# Designing a Minibinder for a Thioesterase

The target is a thioesterase from Flavobacteriales.

Target sequence: MKKFEKTFFASWTDLDPNWHVANHNYIKYAADTRVSFFSVIMLDKDKFEDLQIGPVLFYEHMHYYREILMGVEFNVNIEIDGYSEDGKFFSMFQNFYDNQGNHLAHLDLAFGIIDRRTRKLTSMPDTSFEILKKAPKSKTFKILRKEDMRKHGKFPEKNNRQ

Starting binder: GEEPVEAGGERYRAVVLTVSPMVEGGRPILQVEVEIRPASVPASDRAARRRITVNLPVPSPDDLDTEDPAARQRAVEAAAREFQQ

A model of the two together, with the target as the first chain:
Amino acid sequence: MKKFEKTFFASWTDLDPNWHVANHNYIKYAADTRVSFFSVIMLDKDKFEDLQIGPVLFYEHMHYYREILMGVEFNVNIEIDGYSEDGKFFSMFQNFYDNQGNHLAHLDLAFGIIDRRTRKLTSMPDTSFEILKKAPKSKTFKILRKEDMRKHGKFPEKNNRQ
Amino acid sequence: GEEPVEAGGERYRAVVLTVSPMVEGGRPILQVEVEIRPASVPASDRAARRRITVNLPVPSPDDLDTEDPAARQRAVEAAAREFQQ
């Protein structure tokens, strides 16, 4: 797998009245691209249901560089930025480009696989994990440790303001 | 851009909305969503538009090129044939 991307056309049905793709739709395009990716690594919706597992996002950190106008064709890629040796958690970059090669946005995300019955992290199935290991990697790729999932330094805090 | 396309002597206008790498029945495909209308109907007539999904088998996962012009042309032609029935 030399590259992985999904191509989109920004039709007027995806735009707000300002003729720009609304920021929340960037997340939708990125998620749609990951659905394609999971299909290609043999871990589609039917497989998730059969195994009673599912992905869970830990964070999404989006940078917006250029607006996407009506009638623009663009692609969203996937690069693997890391995985744990046991296949329980992963990080990815997803970059948005137009057909002229202009960089539109960058998404940095991390996710794990949970067992729906136990609600604990579990390993990606071996068949899918071996395919994922052959996917394109970022220039910053590394084998992840658990502390790497707190890359952006955010922790839950109790709201004590009364 | 809409692109012209013909099927069975009828003229259509089409646009490729998405090109998605997928696996179907264990085989790699490009799944192409095409929005298509008869050329005789104004572009503003949204009710005349159909969205047709075309699944194009590819020889291997390394052939999942979402920007392949030949694959896109095959998808548009298949969508026009399906529209016509």

Every structure and effect on binding here is computed, not measured.

## The strand beside target Lys6 to Phe9

Round 1 changes leucine 17 to lysine and threonine 18 to serine in the starting binder, our first template. Leu17 shares a backbone hydrogen bond with target Phe9, and Thr18 packs against target Lys6 and Phe8. Introduced into this binder, the pair is a predicted setback. The bond survives, but Ser18 only grazes the target, perhaps for want of threonine's methyl group.

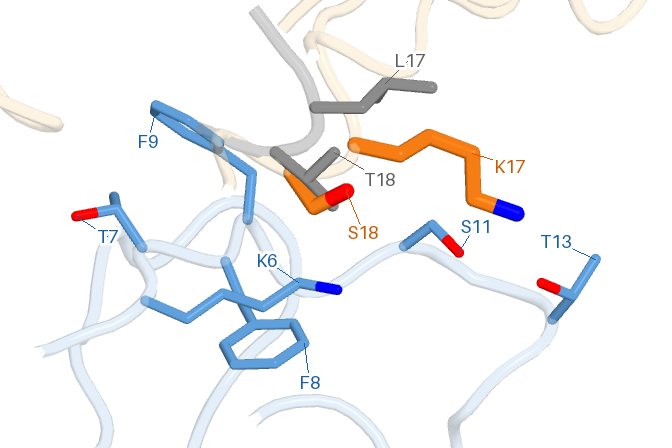
Leucine 17 to lysine and threonine 18 to serine near target Lys6 to Phe9, with old side chains gray, new ones orange and target residues blue. Only one of the repeated predictions is pictured each time, with dashes for its possible hydrogen bonds; the text counts only contacts that most of the models share.

Round 2 changes threonine 18 to tyrosine and arginine 46, which rests on target Trp12, to valine. The verdict on the target: probable impairment. Tyr18 keeps threonine's partners, but the short Val46 loses Trp12, a plausible cost.

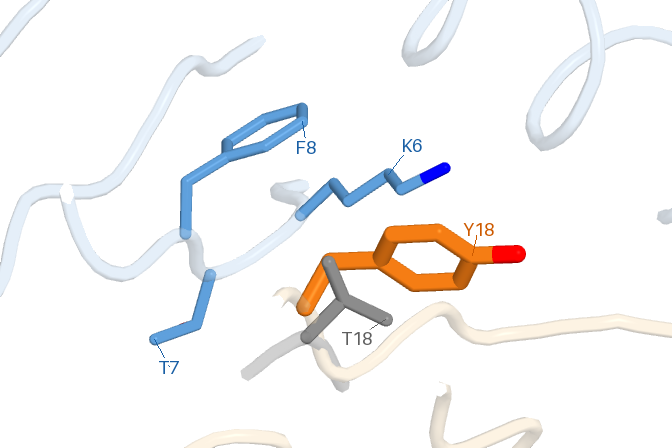
Threonine 18 to tyrosine beside target Lys6, Thr7 and Phe8.

## The loop and strand around target Glu5 and Val40

Round 3 changes leucine 64, which brushes target Val40, to methionine, and glutamate 67, close to target Glu5, to glutamine. Within the binder, these changes increase predicted affinity and give a new template. Met64 packs against Val40, and Gln67 hydrogen-bonds to Glu5. Longer reach and relief of charge repulsion may both contribute.

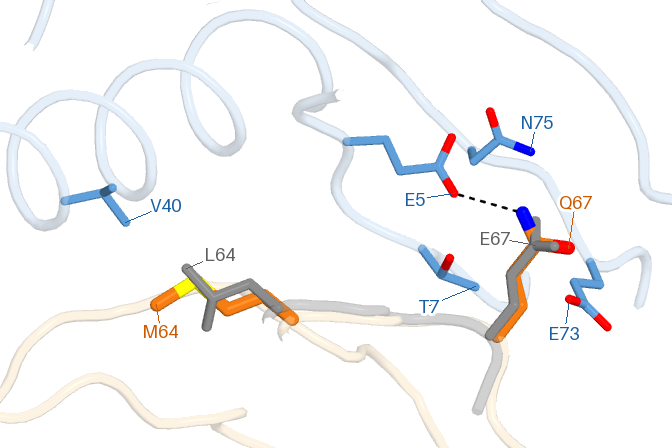
Leucine 64 to methionine and glutamate 67 to glutamine near target Val40 and Glu5.

Round 4 changes proline 21, nestled against target Phe4, Glu5 and Lys6, to leucine, and glutamine 67, bonded to Glu5, to asparagine. Checked in silico, this looks like a large downgrade. Leu21 trades Glu5 and Lys6 for Val40, which binder Met64 releases. Asn67 seems too short to keep the bond.

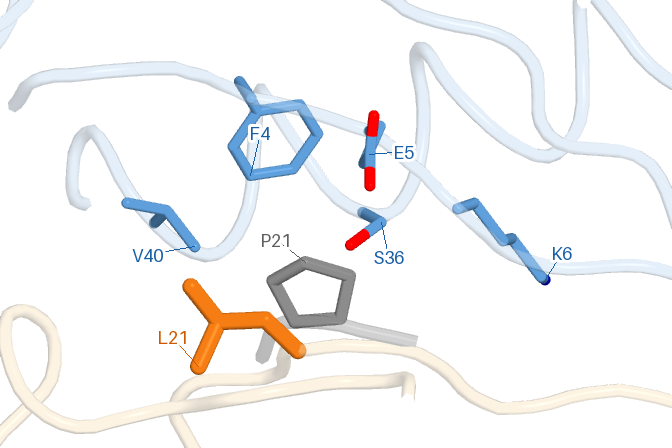
Proline 21 to leucine among target Phe4, Glu5, Lys6 and Val40.

Round 5 changes leucine 17 to tyrosine and arginine 72 to tyrosine. Both touch target Phe9, and Arg72 forms a salt bridge with target Glu73. When you put these in, predicted affinity falls. Tyr17 adds packing on target Ser11, but Tyr72 offers Glu73 only a neutral hydrogen bond, probably a poor exchange.

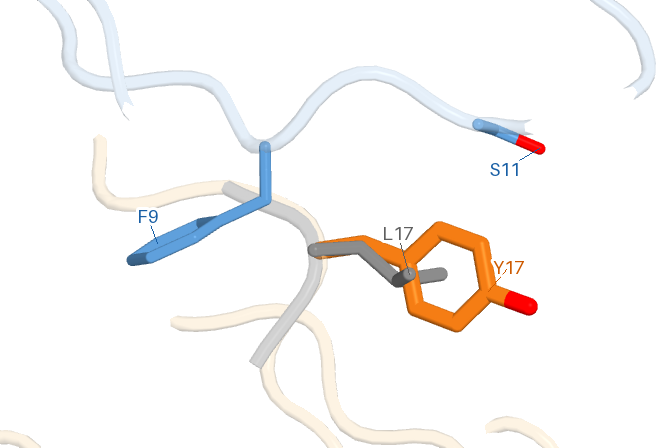
Leucine 17 to tyrosine beside target Phe9 and Ser11.

Round 6 changes proline 61, which has no lasting contact, to isoleucine, and threonine 66, hydrogen-bonded to target Thr7, to valine. Introduced together, they are a predicted improvement and enter the template. Ile61 packs on target Val40 and Val66 on Glu5, while binder Val19 settles against Thr7. Added nonpolar contact apparently outweighs the lost bond.

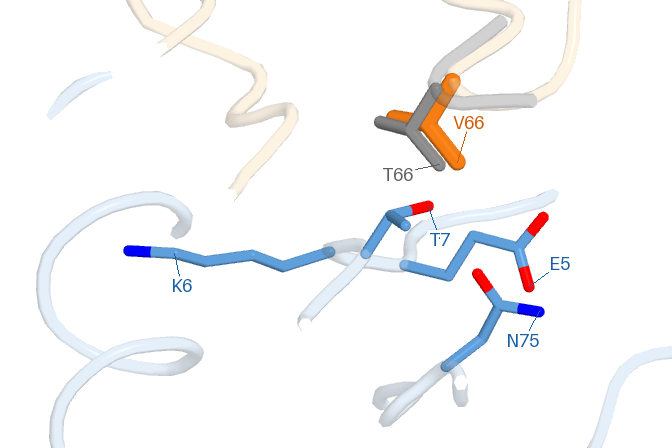
Threonine 66 to valine near target Glu5 and Thr7.

Round 7 changes leucine 17, paired with target Phe9, to isoleucine, and serine 20, which hydrogen-bonds to target Lys6, to phenylalanine. The effect on binding: probable severe impairment. No reliable bound arrangement emerges, so new contacts are unknown. A bulky ring may not fit where serine sits.

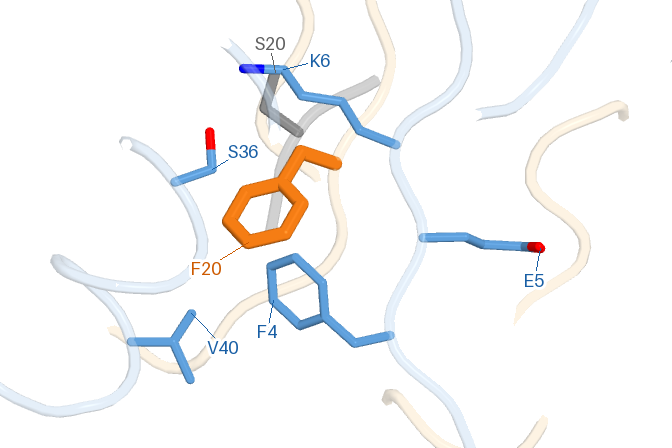
Serine 20 to phenylalanine near target Phe4, Lys6 and Ser36.

Round 8 changes valine 16, which skims target Phe9, to alanine, and isoleucine 61, on target Val40, to leucine. These changes sharply decrease predicted affinity. Leu61 still meets Val40, but Ala16 touches target Ala10, while binder Val15 leaves Phe9 and bonds to Ser11's backbone. The strand may have shifted unfavorably.

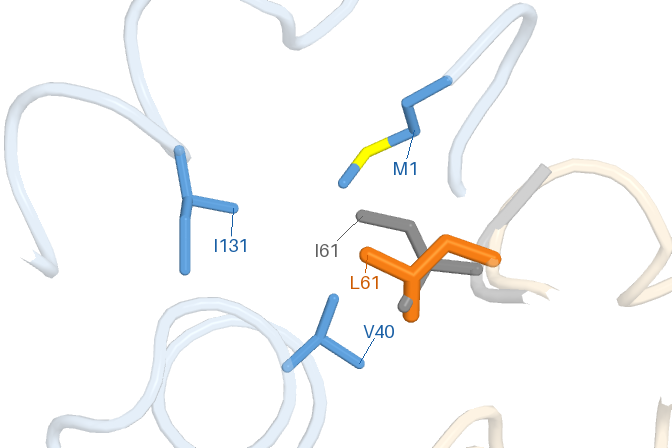
Isoleucine 61 to leucine near target Met1, Val40 and Ile131.

Round 9 changes proline 21 to glutamine and valine 66 to isoleucine; both old residues contact target Glu5. In silico, this looks like a major downgrade. Ile66 keeps Glu5, but Gln21 retains only Phe4, and binder Met64 and Gln67 lose their partners. Proline's compact ring may help seat both strand and loop.

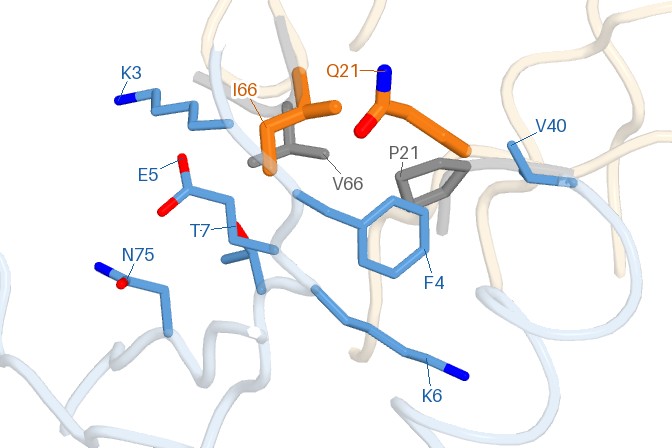
Proline 21 to glutamine and valine 66 to isoleucine near target Phe4 and Glu5.

## The Phe9 end of the interface and the nearby loop

Round 10 changes glutamate 10, which has no stable target contact, to arginine, and valine 16, grazing target Phe9, to isoleucine. When you put these in, predicted affinity rises, and both join the template. Neither gains a contact, although binder Arg72 now hydrogen-bonds to target Thr7. Their own contacts leave the gain unexplained.

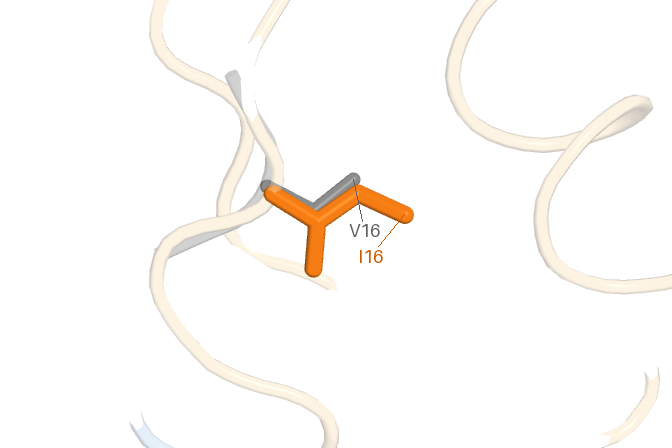
Valine 16 to isoleucine, with no target residue close enough to draw.

Round 11 changes isoleucine 16, at the fringe of target Phe9, to methionine, and valine 66, against target Glu5, to tyrosine. In this binder, they are a large predicted setback. Tyr66 keeps Glu5 and Met16 packs on Phe9, but binder Val15 and Leu17 stop packing there, suggesting that methionine displaces its neighbors.

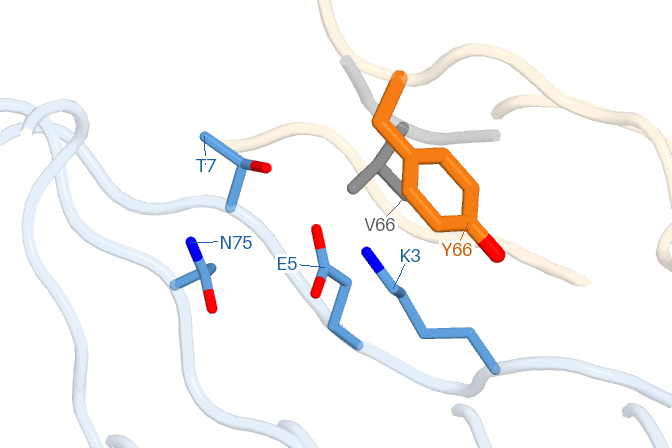
Valine 66 to tyrosine near target Lys3, Glu5 and Thr7.

Round 12 changes valine 15, packed against target Phe9, to methionine, and the more peripheral isoleucine 16 to histidine. On the target: probable heavy impairment. His16 takes over Phe9, Met15 finds no regular partner, and binder Leu17 loses both its packing and its backbone bond to Phe9. The strand pairing seems to fray.

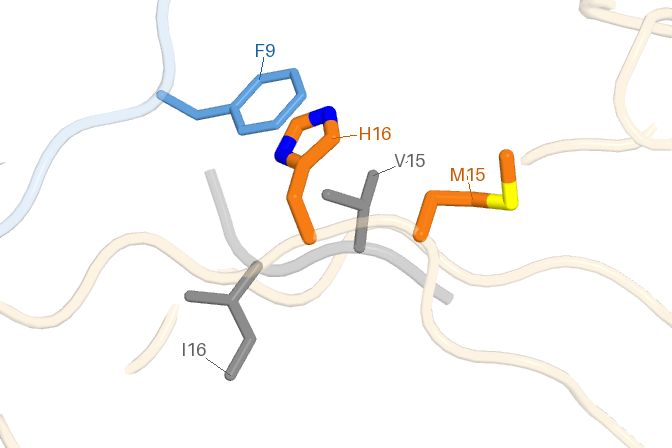
Valine 15 to methionine and isoleucine 16 to histidine beside target Phe9.

## The patch at target Ser39, Val40 and Met42

Round 13 changes threonine 18, against target Lys6, to isoleucine, and isoleucine 61, against target Val40, to methionine. Within the binder, the pair decreases predicted affinity. Both keep their partners, and binder Val23 stops packing on target Ser39, which offers little explanation.

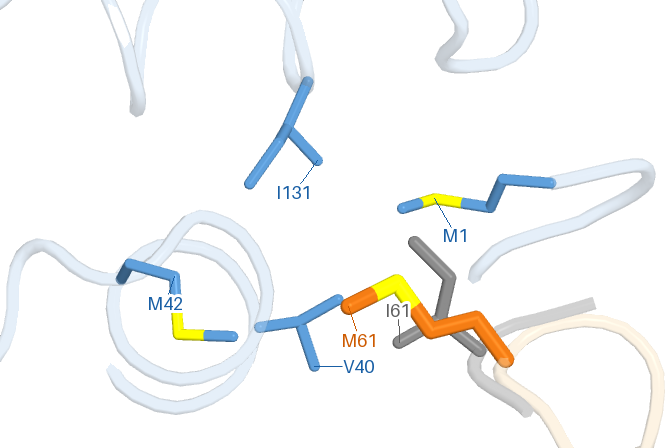
Isoleucine 61 to methionine near target Val40, Met42 and Ile131.

Round 14 changes leucine 17, on target Phe9, to arginine, and valine 23, which covers target Ser39, Val40 and Met42, to glutamate. Checked in silico, this looks like a steep downgrade. Both keep their backbone bonds but lose their packing. Glu23 also lies near target Asp44, where like charges probably repel.

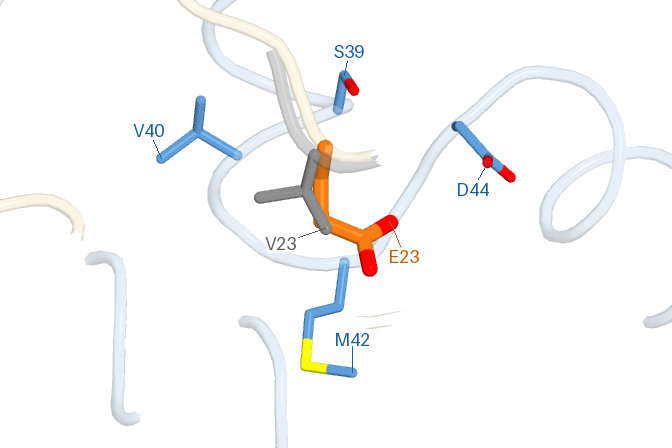
Valine 23 to glutamate near target Val40, Met42 and Asp44.

Round 15 changes proline 21, against target Phe4 to Lys6, to phenylalanine, and valine 23, on the Val40 patch, to alanine. With these in place, predicted affinity falls sharply. Phe21 touches only Phe4, and Ala23 keeps just its backbone bond to Ser39. One seems too large for its site and the other too small.

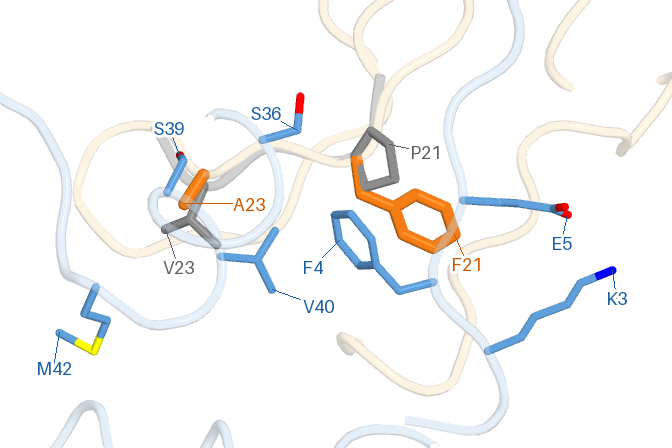
Proline 21 to phenylalanine and valine 23 to alanine near target Phe4, Ser39 and Val40.

## The strand pairing around target Thr7

Round 16 changes isoleucine 16, skimming target Phe9, to methionine, and threonine 18, on target Lys6, to tyrosine. Introduced together, they are a predicted setback. Met16 gains Phe9 and Tyr18 adds Phe8, but binder Val15 and Leu17 again lose packing on Phe9, and Ser20 moves its hydrogen bond from target Lys6 to Ser36. The new contacts seem not to repay those lost.

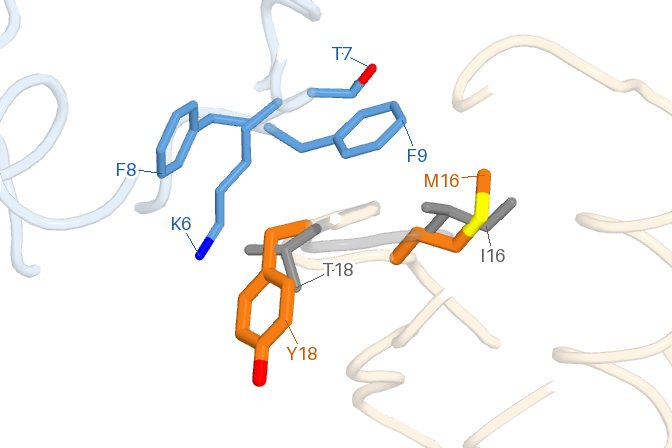
Isoleucine 16 to methionine and threonine 18 to tyrosine along target Lys6 to Phe9.

Round 17 changes valine 19, which packs and backbone-pairs with target Thr7, to glutamine, and glutamine 67, bonded to target Glu5, to lysine. The effect on binding: probable impairment. Gln19 adds hydrogen bonding to Thr7, but binder Arg72 loses its bond there and Met64 leaves Val40. Lys67 hardly reaches Glu5, so its opposite charge probably helps little.

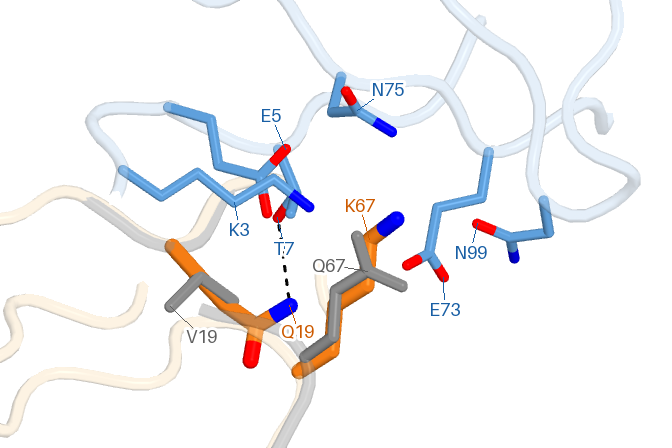
Valine 19 to glutamine and glutamine 67 to lysine near target Glu5 and Thr7.

## The whole interface

The best design is the round 10 template, carrying Arg10, Ile16, Ile61, Met64, Val66 and Gln67. It is predicted to bind far better than the starting binder, with a confidently modelled interface.

Final binder: GEEPVEAGGRRYRAVILTVSPMVEGGRPILQVEVEIRPASVPASDRAARRRITVNLPVPSIDDMDVQDPAARQRAVEAAAREFQQ

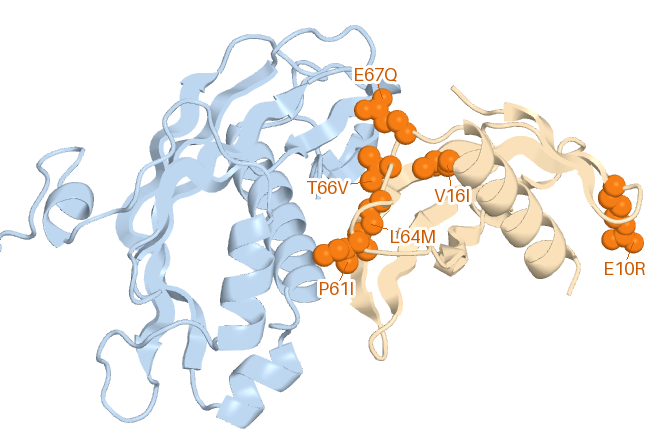
The final complex, with the target pale blue, the binder pale orange and side chains that differ from the start as orange spheres.

Because the changes come in pairs, preferences at single positions remain inferences. The predictions favor a binder strand whose backbone pairs with target Thr7 and Phe9. Along it, they favor nonpolar Val15 and Leu17 on Phe9, Val19 on Thr7, small polar Thr18 and Ser20 at Lys6, and compact Pro21 by Phe4.

The target's Val40 patch appears to want hydrophobic cover from binder Val23, Ile61 and Met64, while its Glu5 suits Val66 and a neutral hydrogen-bonding Gln67. Binder Arg46 on target Trp12 and Arg72 opposite target Glu73 are worth keeping.

The predictions disfavor acidic side chains near target Glu5 or Asp44, extra bulk at binder positions 20, 21 and 66, and changes at position 16 that gain contact while pulling Val15 off target Phe9.